Biochemist: The target is a four-helix bundle copper-binding protein from Cytophagales.

Target sequence: MKTETENNVIQTLNKCITACETCLTMSIQEGLPASLRDSVNLQRDCIDICALTARFISRSSANMRRIIKECIEICRKCAEECYKQSQEHYQLCGDICQECYQTCEKYLQKETAINSKWL

Starting minibinder: MSKEEIEQAYSSNKEILELLGKLIERAEADGGKSGFTPAQIERLKSLERELQKQIAEREAELKALS

A model of the two together, with the target as the first chain:
Amino acid sequence: MKTETENNVIQTLNKCITACETCLTMSIQEGLPASLRDSVNLQRDCIDICALTARFISRSSANMRRIIKECIEICRKCAEECYKQSQEHYQLCGDICQECYQTCEKYLQKETAINSKWL
Amino acid sequence: MSKEEIEQAYSSNKEILELLGKLIERAEADGGKSGFTPAQIERLKSLERELQKQIAEREAELKALS
């Protein structure tokens, strides 16, 4: 059974996936100008790592801390890239990606305090 | 662990390994355009090797039970 904190992280990861999918779809509708290629690649990376991270957490993997750390790095980069764009959907995506990596950071701090000897 | 628990862990690890492998493959195929740094890719490959080891251990357990 997942704790409240684990469910909150999974919810945040899923919300981040949805935001990045929406942003990616809109970028495609805009014709994928060359200036957006780095943003599109980061959005795809963010979708992939968030989905994988949610799987690790859902299955209580002993390796979940390792993947969560990687997810944080990608979500931070994605938020930074989104904030460079003026369009509202990028700004919203940036907010959600920022919330996601901050939630993951807080989760790792709690896991370290509770179960560090198991890692 | 029961045989069913071993089978579930095996299936779960194989699904995770497949997703991780596709992520690494795409990150390397992007020719440096990926948001994953070379250091991140190496850490992900290390994790991939650990999962492969765990899957091999579960396969051996299942074979011994069959």

Structural biologist: Every structure and outcome here is a computed prediction, unconfirmed by experiment.

Biochemist: How does the binder mutation L19->P alter the interaction?

Structural biologist: The predicted interaction is enhanced, and this becomes the working design. In helix 1, proline keeps leucine's contact with target L52 and adds target R55. Binder Q54 gains a hydrogen bond to target N63, while binder S12 loses one to target R59, and binder R26 loses its packing against target R44 and its salt bridge to D45. Proline usually strains a helix, and these exchanges don't clearly explain the gain.

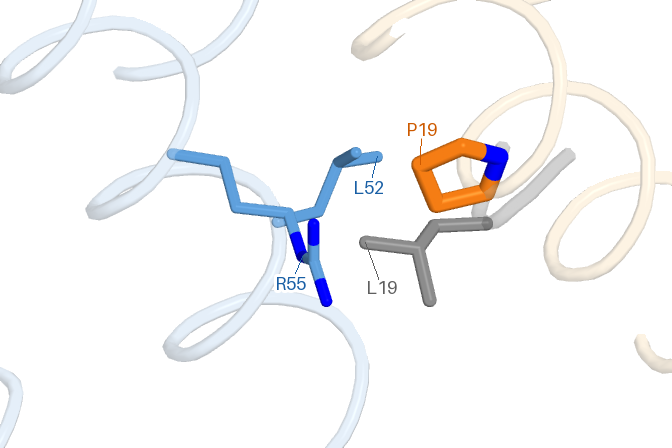
Binder L19->P beside target L52 and R55, with the old side chain gray, the new one orange and target residues blue. Dashes in these pictures mark polar contacts in a single prediction; a bond that most other predictions lack is treated as absent in the text.

Biochemist: I'm considering ordering L47->R with E50->R. Does that bind better or worse than the working design?

Structural biologist: Far worse in the prediction, with no reliable pose. Binder L47, in helix 2, lies against target F56, N63, R66 and I67, while binder E50 only grazes N63 and R66. Losing a hydrophobic side chain and adding positive charge near target R66 could both hurt.

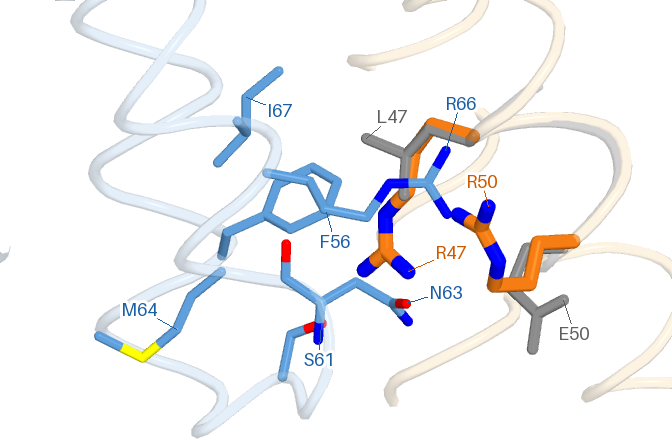
Binder L47->R and E50->R laid onto the earlier pose, near target F56, N63, R66 and I67.

Biochemist: Does L47->Q with Q54->L improve binding?

Structural biologist: No, predicted binding is much worse, and the binder's placement is uncertain. Glutamine would bring a polar group to target F56 and I67, and leucine cannot make binder Q54's hydrogen bond to target N63. Either might be responsible.

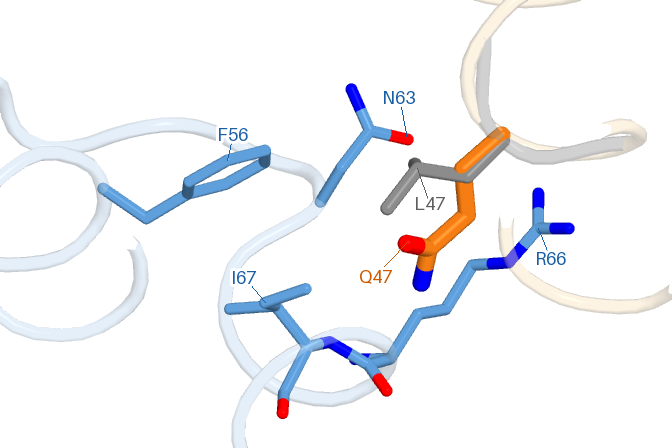
Binder L47->Q laid onto the earlier pose, near target F56, N63, R66 and I67.

Biochemist: Does P19->Y with R43->K tend to improve or spoil binding?

Structural biologist: It is predicted to spoil it badly, leaving no trustworthy pose. Tyrosine may be too large for proline's place beside target L52 and R55. In helix 2, lysine keeps the charge but may not bridge target E70 and E73 as arginine's broad tip does.

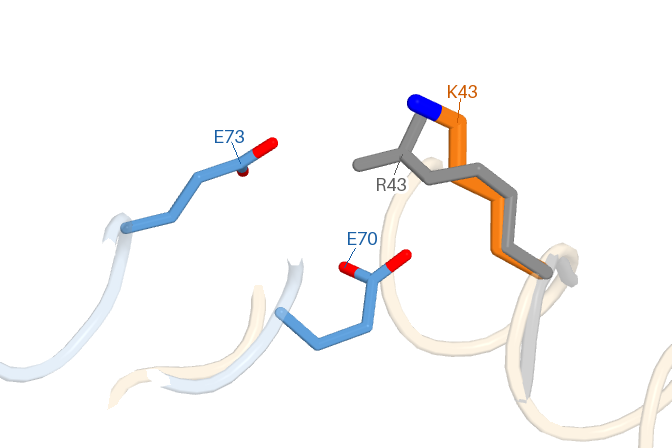
Binder R43->K laid onto the earlier pose, near target E70 and E73.

Biochemist: Give me a call on Q40->W: keep, cut or indifferent?

Structural biologist: Cut; modelled binding worsens. Tryptophan, in helix 2, still hydrogen-bonds to target E70 and E73 and adds contact with I49 and I74. But in the binder's loop, F36 loses target I49 and G35 loses its bond to target K77, so the large ring probably displaces its neighbors.

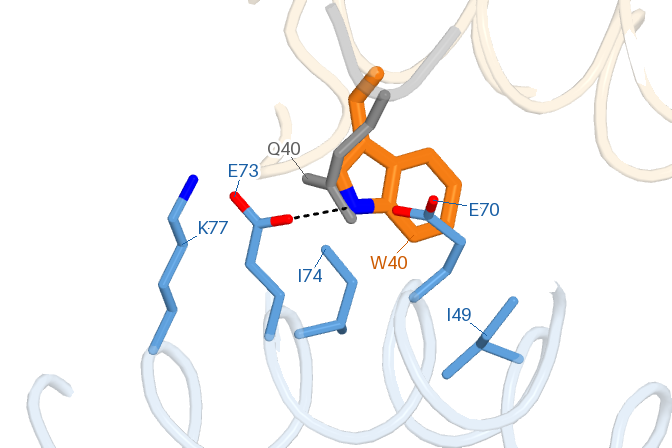
Binder Q40->W among target I49, E70, E73, I74 and K77.

Biochemist: What do Q40->N and Q54->N together do to the interaction?

Structural biologist: They leave it about the same in the prediction and aren't adopted. Binder N40 retains hydrogen bonds to target E70 and E73, though not to E70's backbone, while binder N54 only brushes target N63. The lost bonds appear dispensable.

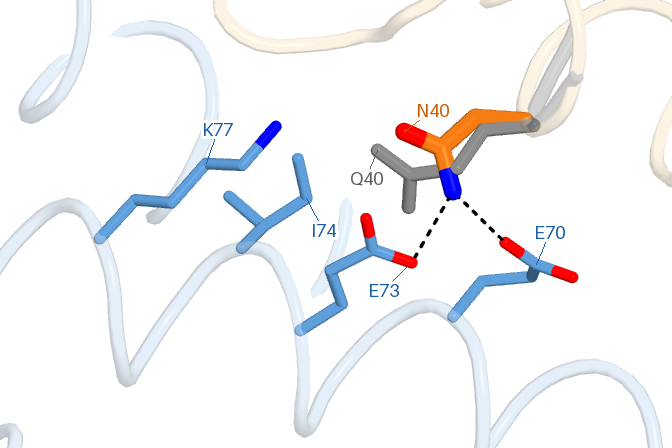
Binder Q40->N beside target E70, E73, I74 and K77.

Biochemist: Would a variant with R26->H and F36->L bind better or worse?

Structural biologist: Worse; predicted binding drops steeply. In helix 1, histidine loses arginine's salt bridge to target D48. In the loop, leucine reaches only target I74, where phenylalanine also covers D45 and I49. Binder L23 loses target I49 too. Both charge pairing and hydrophobic cover may matter, but this trial cannot separate them.

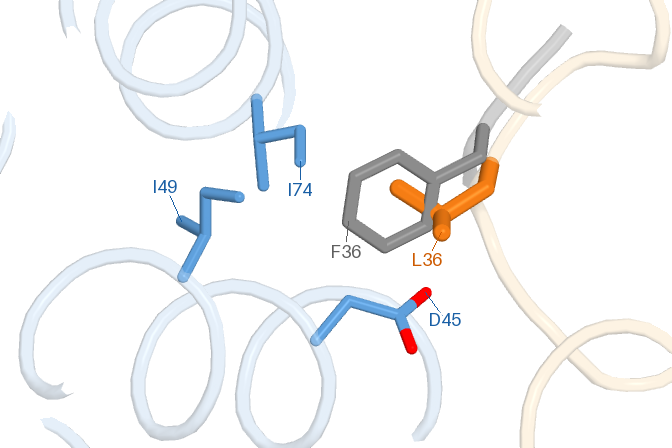
Binder F36->L beside target D45, I49 and I74.

Biochemist: Does S12->D with L47->I improve binding?

Structural biologist: Yes, it is predicted to, and both join the working design. In helix 1, serine hardly reaches target R59, whereas aspartate rests against it and forms a salt bridge. Isoleucine keeps leucine's contacts with target F56, N63, R66 and I67, while binder Q54 loses its bond to N63. The new charge pair is a plausible cause, though neither mutation is tested alone.

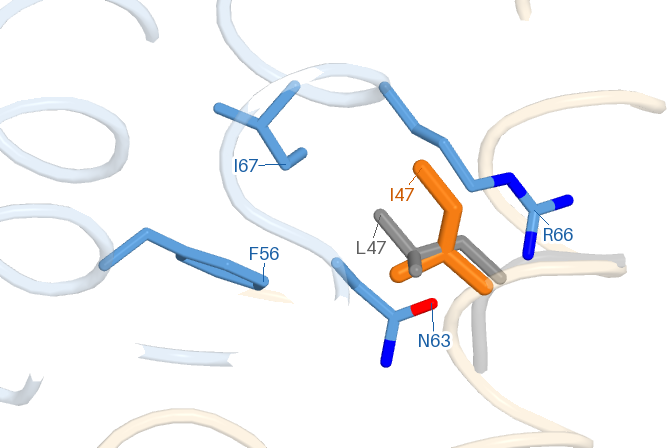
Binder L47->I among target F56, N63, R66 and I67.

Biochemist: Is L20->I likely to help or spoil binding?

Structural biologist: It spoils predicted binding severely. Either side chain touches target L52 from helix 1, but binder P19 now loses L52, and binder R26 approaches the like-charged target R44. Isoleucine's branch near the backbone may shift the helix, although these changes seem small for such a loss.

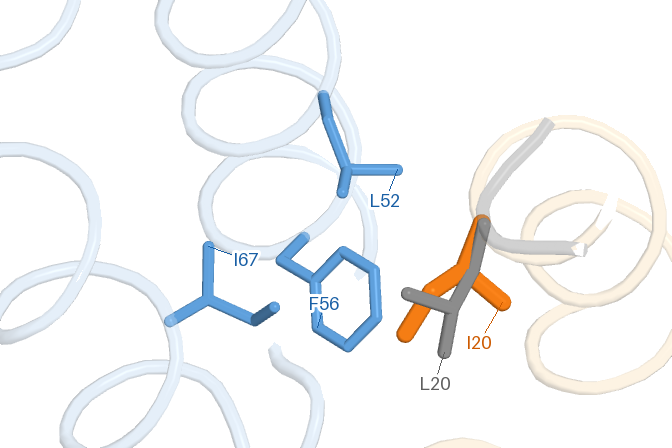
Binder L20->I near target L52, F56 and I67.

Biochemist: R43->Y with L44->M: keep, cut or indifferent?

Structural biologist: Cut; computed binding falls sharply, and no dependable pose emerges. Both original helix 2 residues lean on target E70, and the arginine pairs with target E70 and E73. Tyrosine cannot supply that charge, a likely cost, though methionine may contribute.

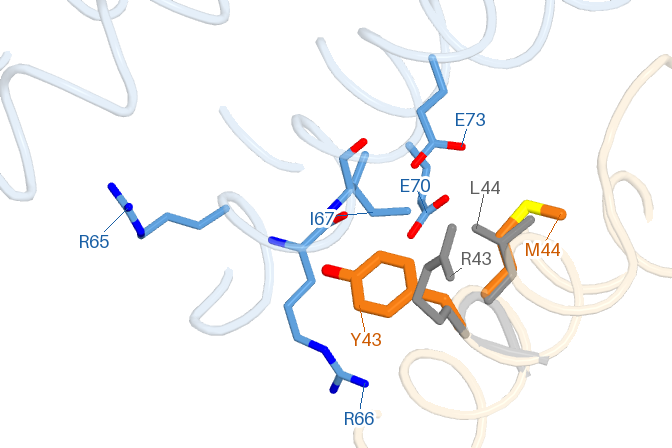
Binder R43->Y and L44->M laid onto the earlier pose, near target R66, I67, E70 and E73.

Biochemist: How does L51->F change the interaction?

Structural biologist: The modelled interaction is diminished. In helix 2, phenylalanine keeps leucine's contact with target F56 and adds N63, but binder I16 loses target R55 and binder I47 loses target I67. The extra bulk may unseat the surrounding packing.

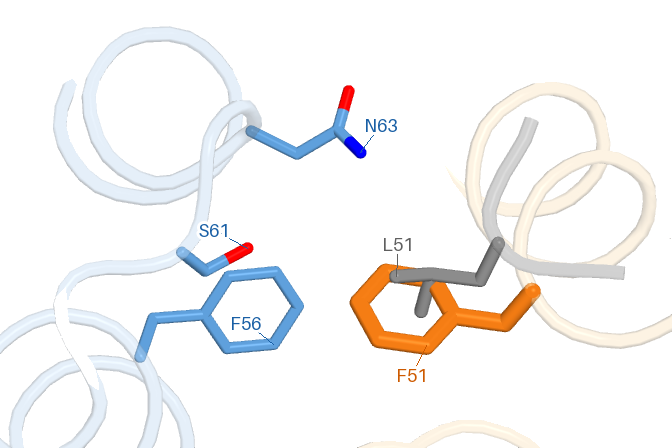
Binder L51->F near target F56, S61 and N63.

Biochemist: If I order L20->R with L23->Y, should I expect better or worse binding?

Structural biologist: Expect far worse; the prediction cannot place the binder reliably. Both helix 1 leucines touch target L52, and binder L23 also meets target D48 and I49. A charge and a bulky ring probably fit poorly on this largely hydrophobic patch.

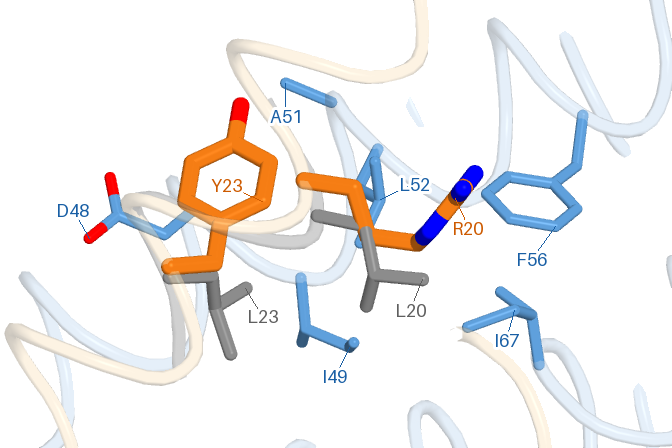
Binder L20->R and L23->Y laid onto the earlier pose, near target D48, I49, L52 and F56.

Biochemist: Does L23->M with K33->S improve binding?

Structural biologist: No, the prediction is roughly neutral, so neither is kept. Flexible, hydrophobic methionine preserves leucine's contacts with target D48, I49 and L52. Binder S33, in the loop, gains a backbone hydrogen bond to target N41 without evident benefit.

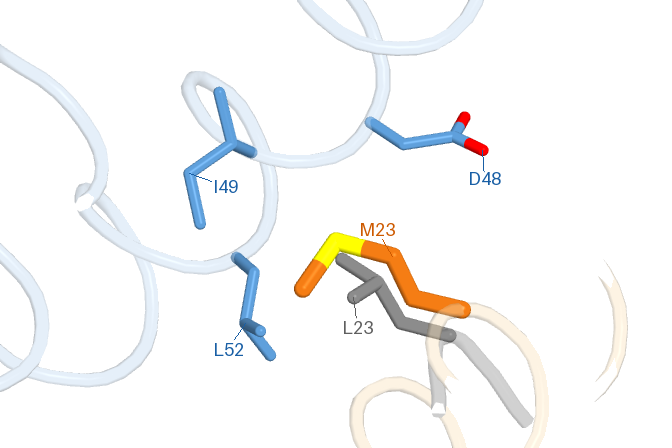
Binder L23->M beside target D48, I49 and L52.

Biochemist: Does G35->Y tend to improve or spoil binding?

Structural biologist: It seems to do neither in the prediction, so glycine stays. Tyrosine preserves the loop's backbone hydrogen bonds to target D45 and K77, bonds to target D38, and lies against D38, N41 and L42. There appears to be room here, but little reward for filling it.

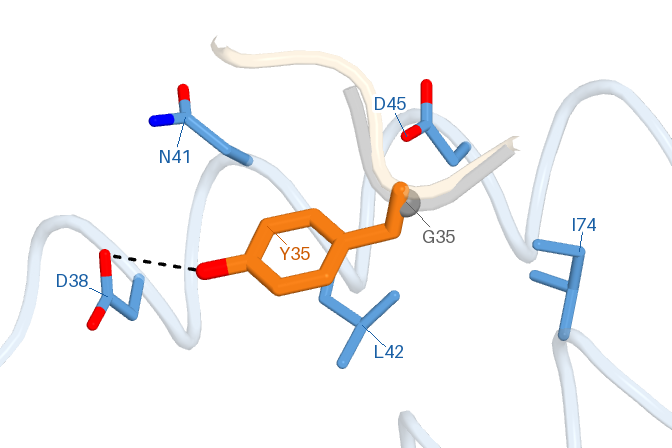
Binder G35->Y near target D38, N41, L42 and D45.

Biochemist: What's your call on Q40->K with E50->R?

Structural biologist: Cut; predicted binding is far worse. Lysine trades glutamine's hydrogen bonds to target E70 and E73 for salt bridges. Arginine bonds to target N63 but sits against the positive target R66, and binder S46 loses its bond to R66. Binder G35 also loses its bond to target K77. Repulsion would fit both trials containing E50->R, though neither isolates it.

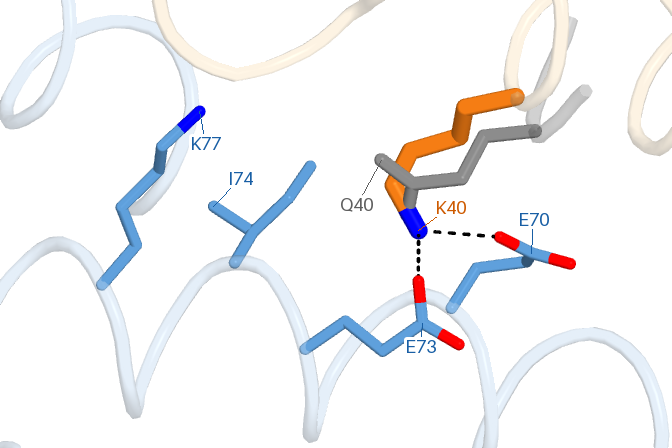
Binder Q40->K beside target E70, E73, I74 and K77.

Biochemist: How do I16->L and A27->L affect the interaction?

Structural biologist: They enhance it in the prediction, and both enter the working design. In helix 1, binder L16 meets target R55, F56 and R59 just as isoleucine does, and binder L27 grazes target D45, where alanine has no steady contact. Binder L23 loses target I49, and binder Q40 its bond to target E70's backbone. The contacts don't explain the gain.

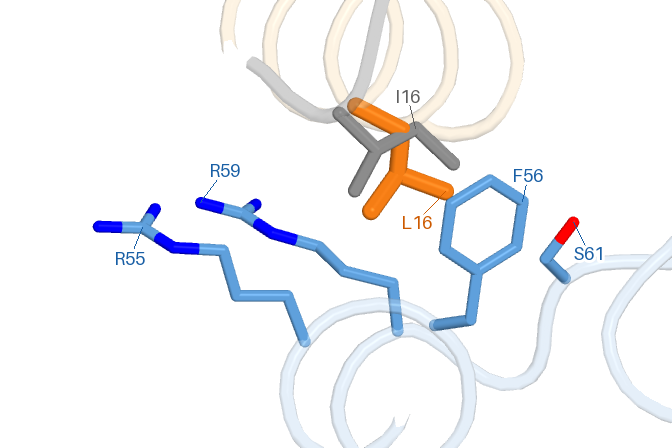
Binder I16->L beside target R55, F56 and R59.

Biochemist: Would an E15->Q variant bind better or worse?

Structural biologist: Neither; predicted binding is about the same, and glutamate stays. Both side chains rest against target R59 from helix 1. The charge may be unnecessary because binder D12 already pairs with that arginine.

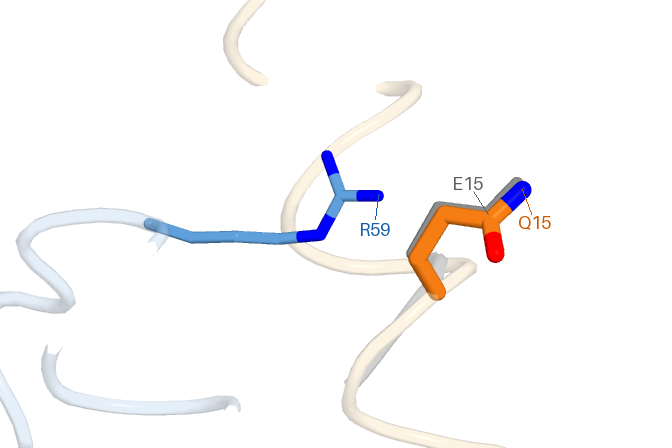
Binder E15->Q beside target R59.

Biochemist: Does D12->W with L16->A improve binding?

Structural biologist: No, it makes modelled binding much worse. Tryptophan touches target R59 without a salt bridge, and little alanine keeps only target F56. Binder P19 loses target R55, and binder Q40 loses target E73. Binder E15 picks up a salt bridge to R59, apparently too little to compensate.

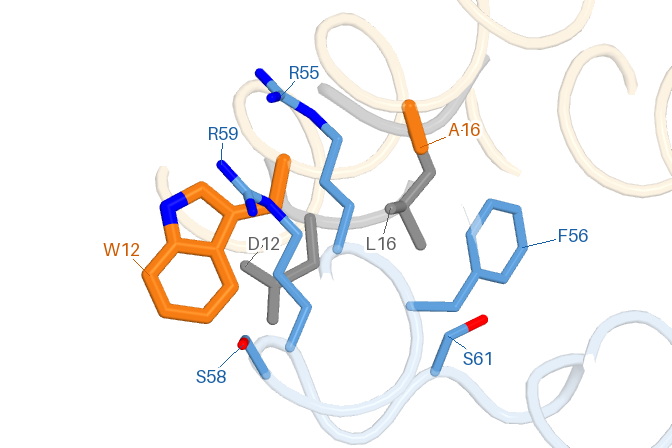
Binder D12->W and L16->A near target R55, F56 and R59.

Biochemist: Does L16->V with I47->E tend to help or spoil binding?

Structural biologist: It is predicted to spoil it greatly, and the binder adopts a different pose. Both positions leave the patch around target F56: valine meets target T25, M26, I28 and Q29, while glutamate lies against target M26 and the like-charged E88. A smaller side chain and a charge probably suit the original hydrophobic site poorly.

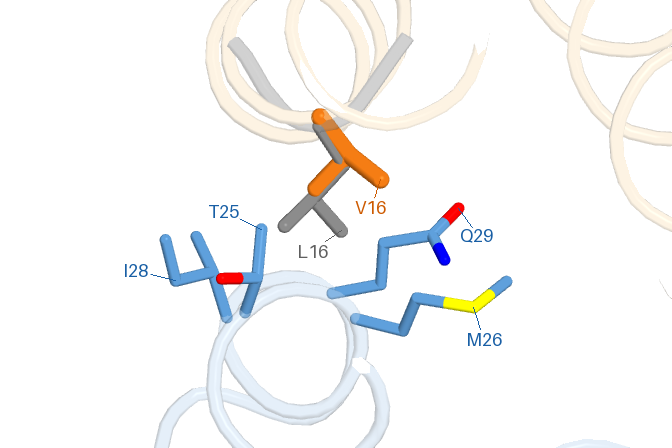
Binder L16->V, with the old binder laid onto the new pose, near target T25, M26, I28 and Q29.

Biochemist: Which design is best overall?

Structural biologist: The one carrying S12->D, I16->L, L19->P, A27->L and L47->I. It is predicted to bind far better than the start, with a confidently modelled interface.

Its sequence: MSKEEIEQAYSDNKELLEPLGKLIERLEADGGKSGFTPAQIERLKSIERELQKQIAEREAELKALS

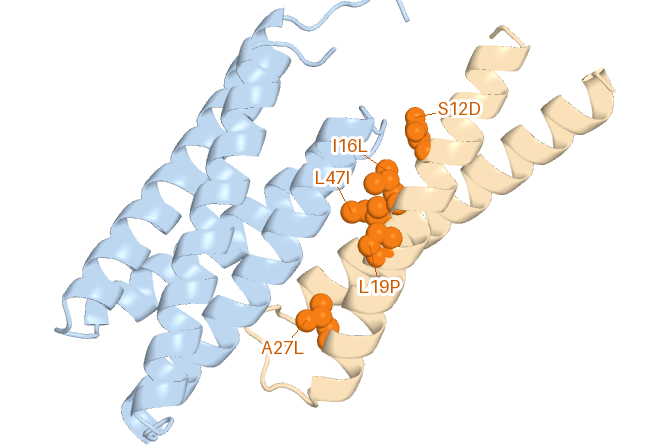
The final complex, with the target pale blue, the binder pale orange and side chains that differ from the start as orange spheres.

Biochemist: What does this target want from a binder?

Structural biologist: The predictions favor a hydrophobic center of medium-sized side chains: binder L16, I47 and L51 around target F56, and binder P19 and L20 on target L52, with leucine or methionine alongside at binder position 23. Binder F36 extends the cover to target I49 and I74. Shape matters, since even isoleucine at binder position 20 is costly.

Around that center, they favor complementary charges: binder D12 with target R59, binder R26 with target D45 and D48, and binder R43 with target E70 and E73. An amide at binder position 40 suits those same glutamates. Binder positions 15, 33, 35 and 54 tolerate some change.

They disfavor large rings at binder positions 40 and 51, even when these add contacts. From paired mutations only, they also argue against polar or charged residues at binder positions 20 and 47, smaller ones at 16 and 36, losing the salt bridges, and positive charge beside target R66.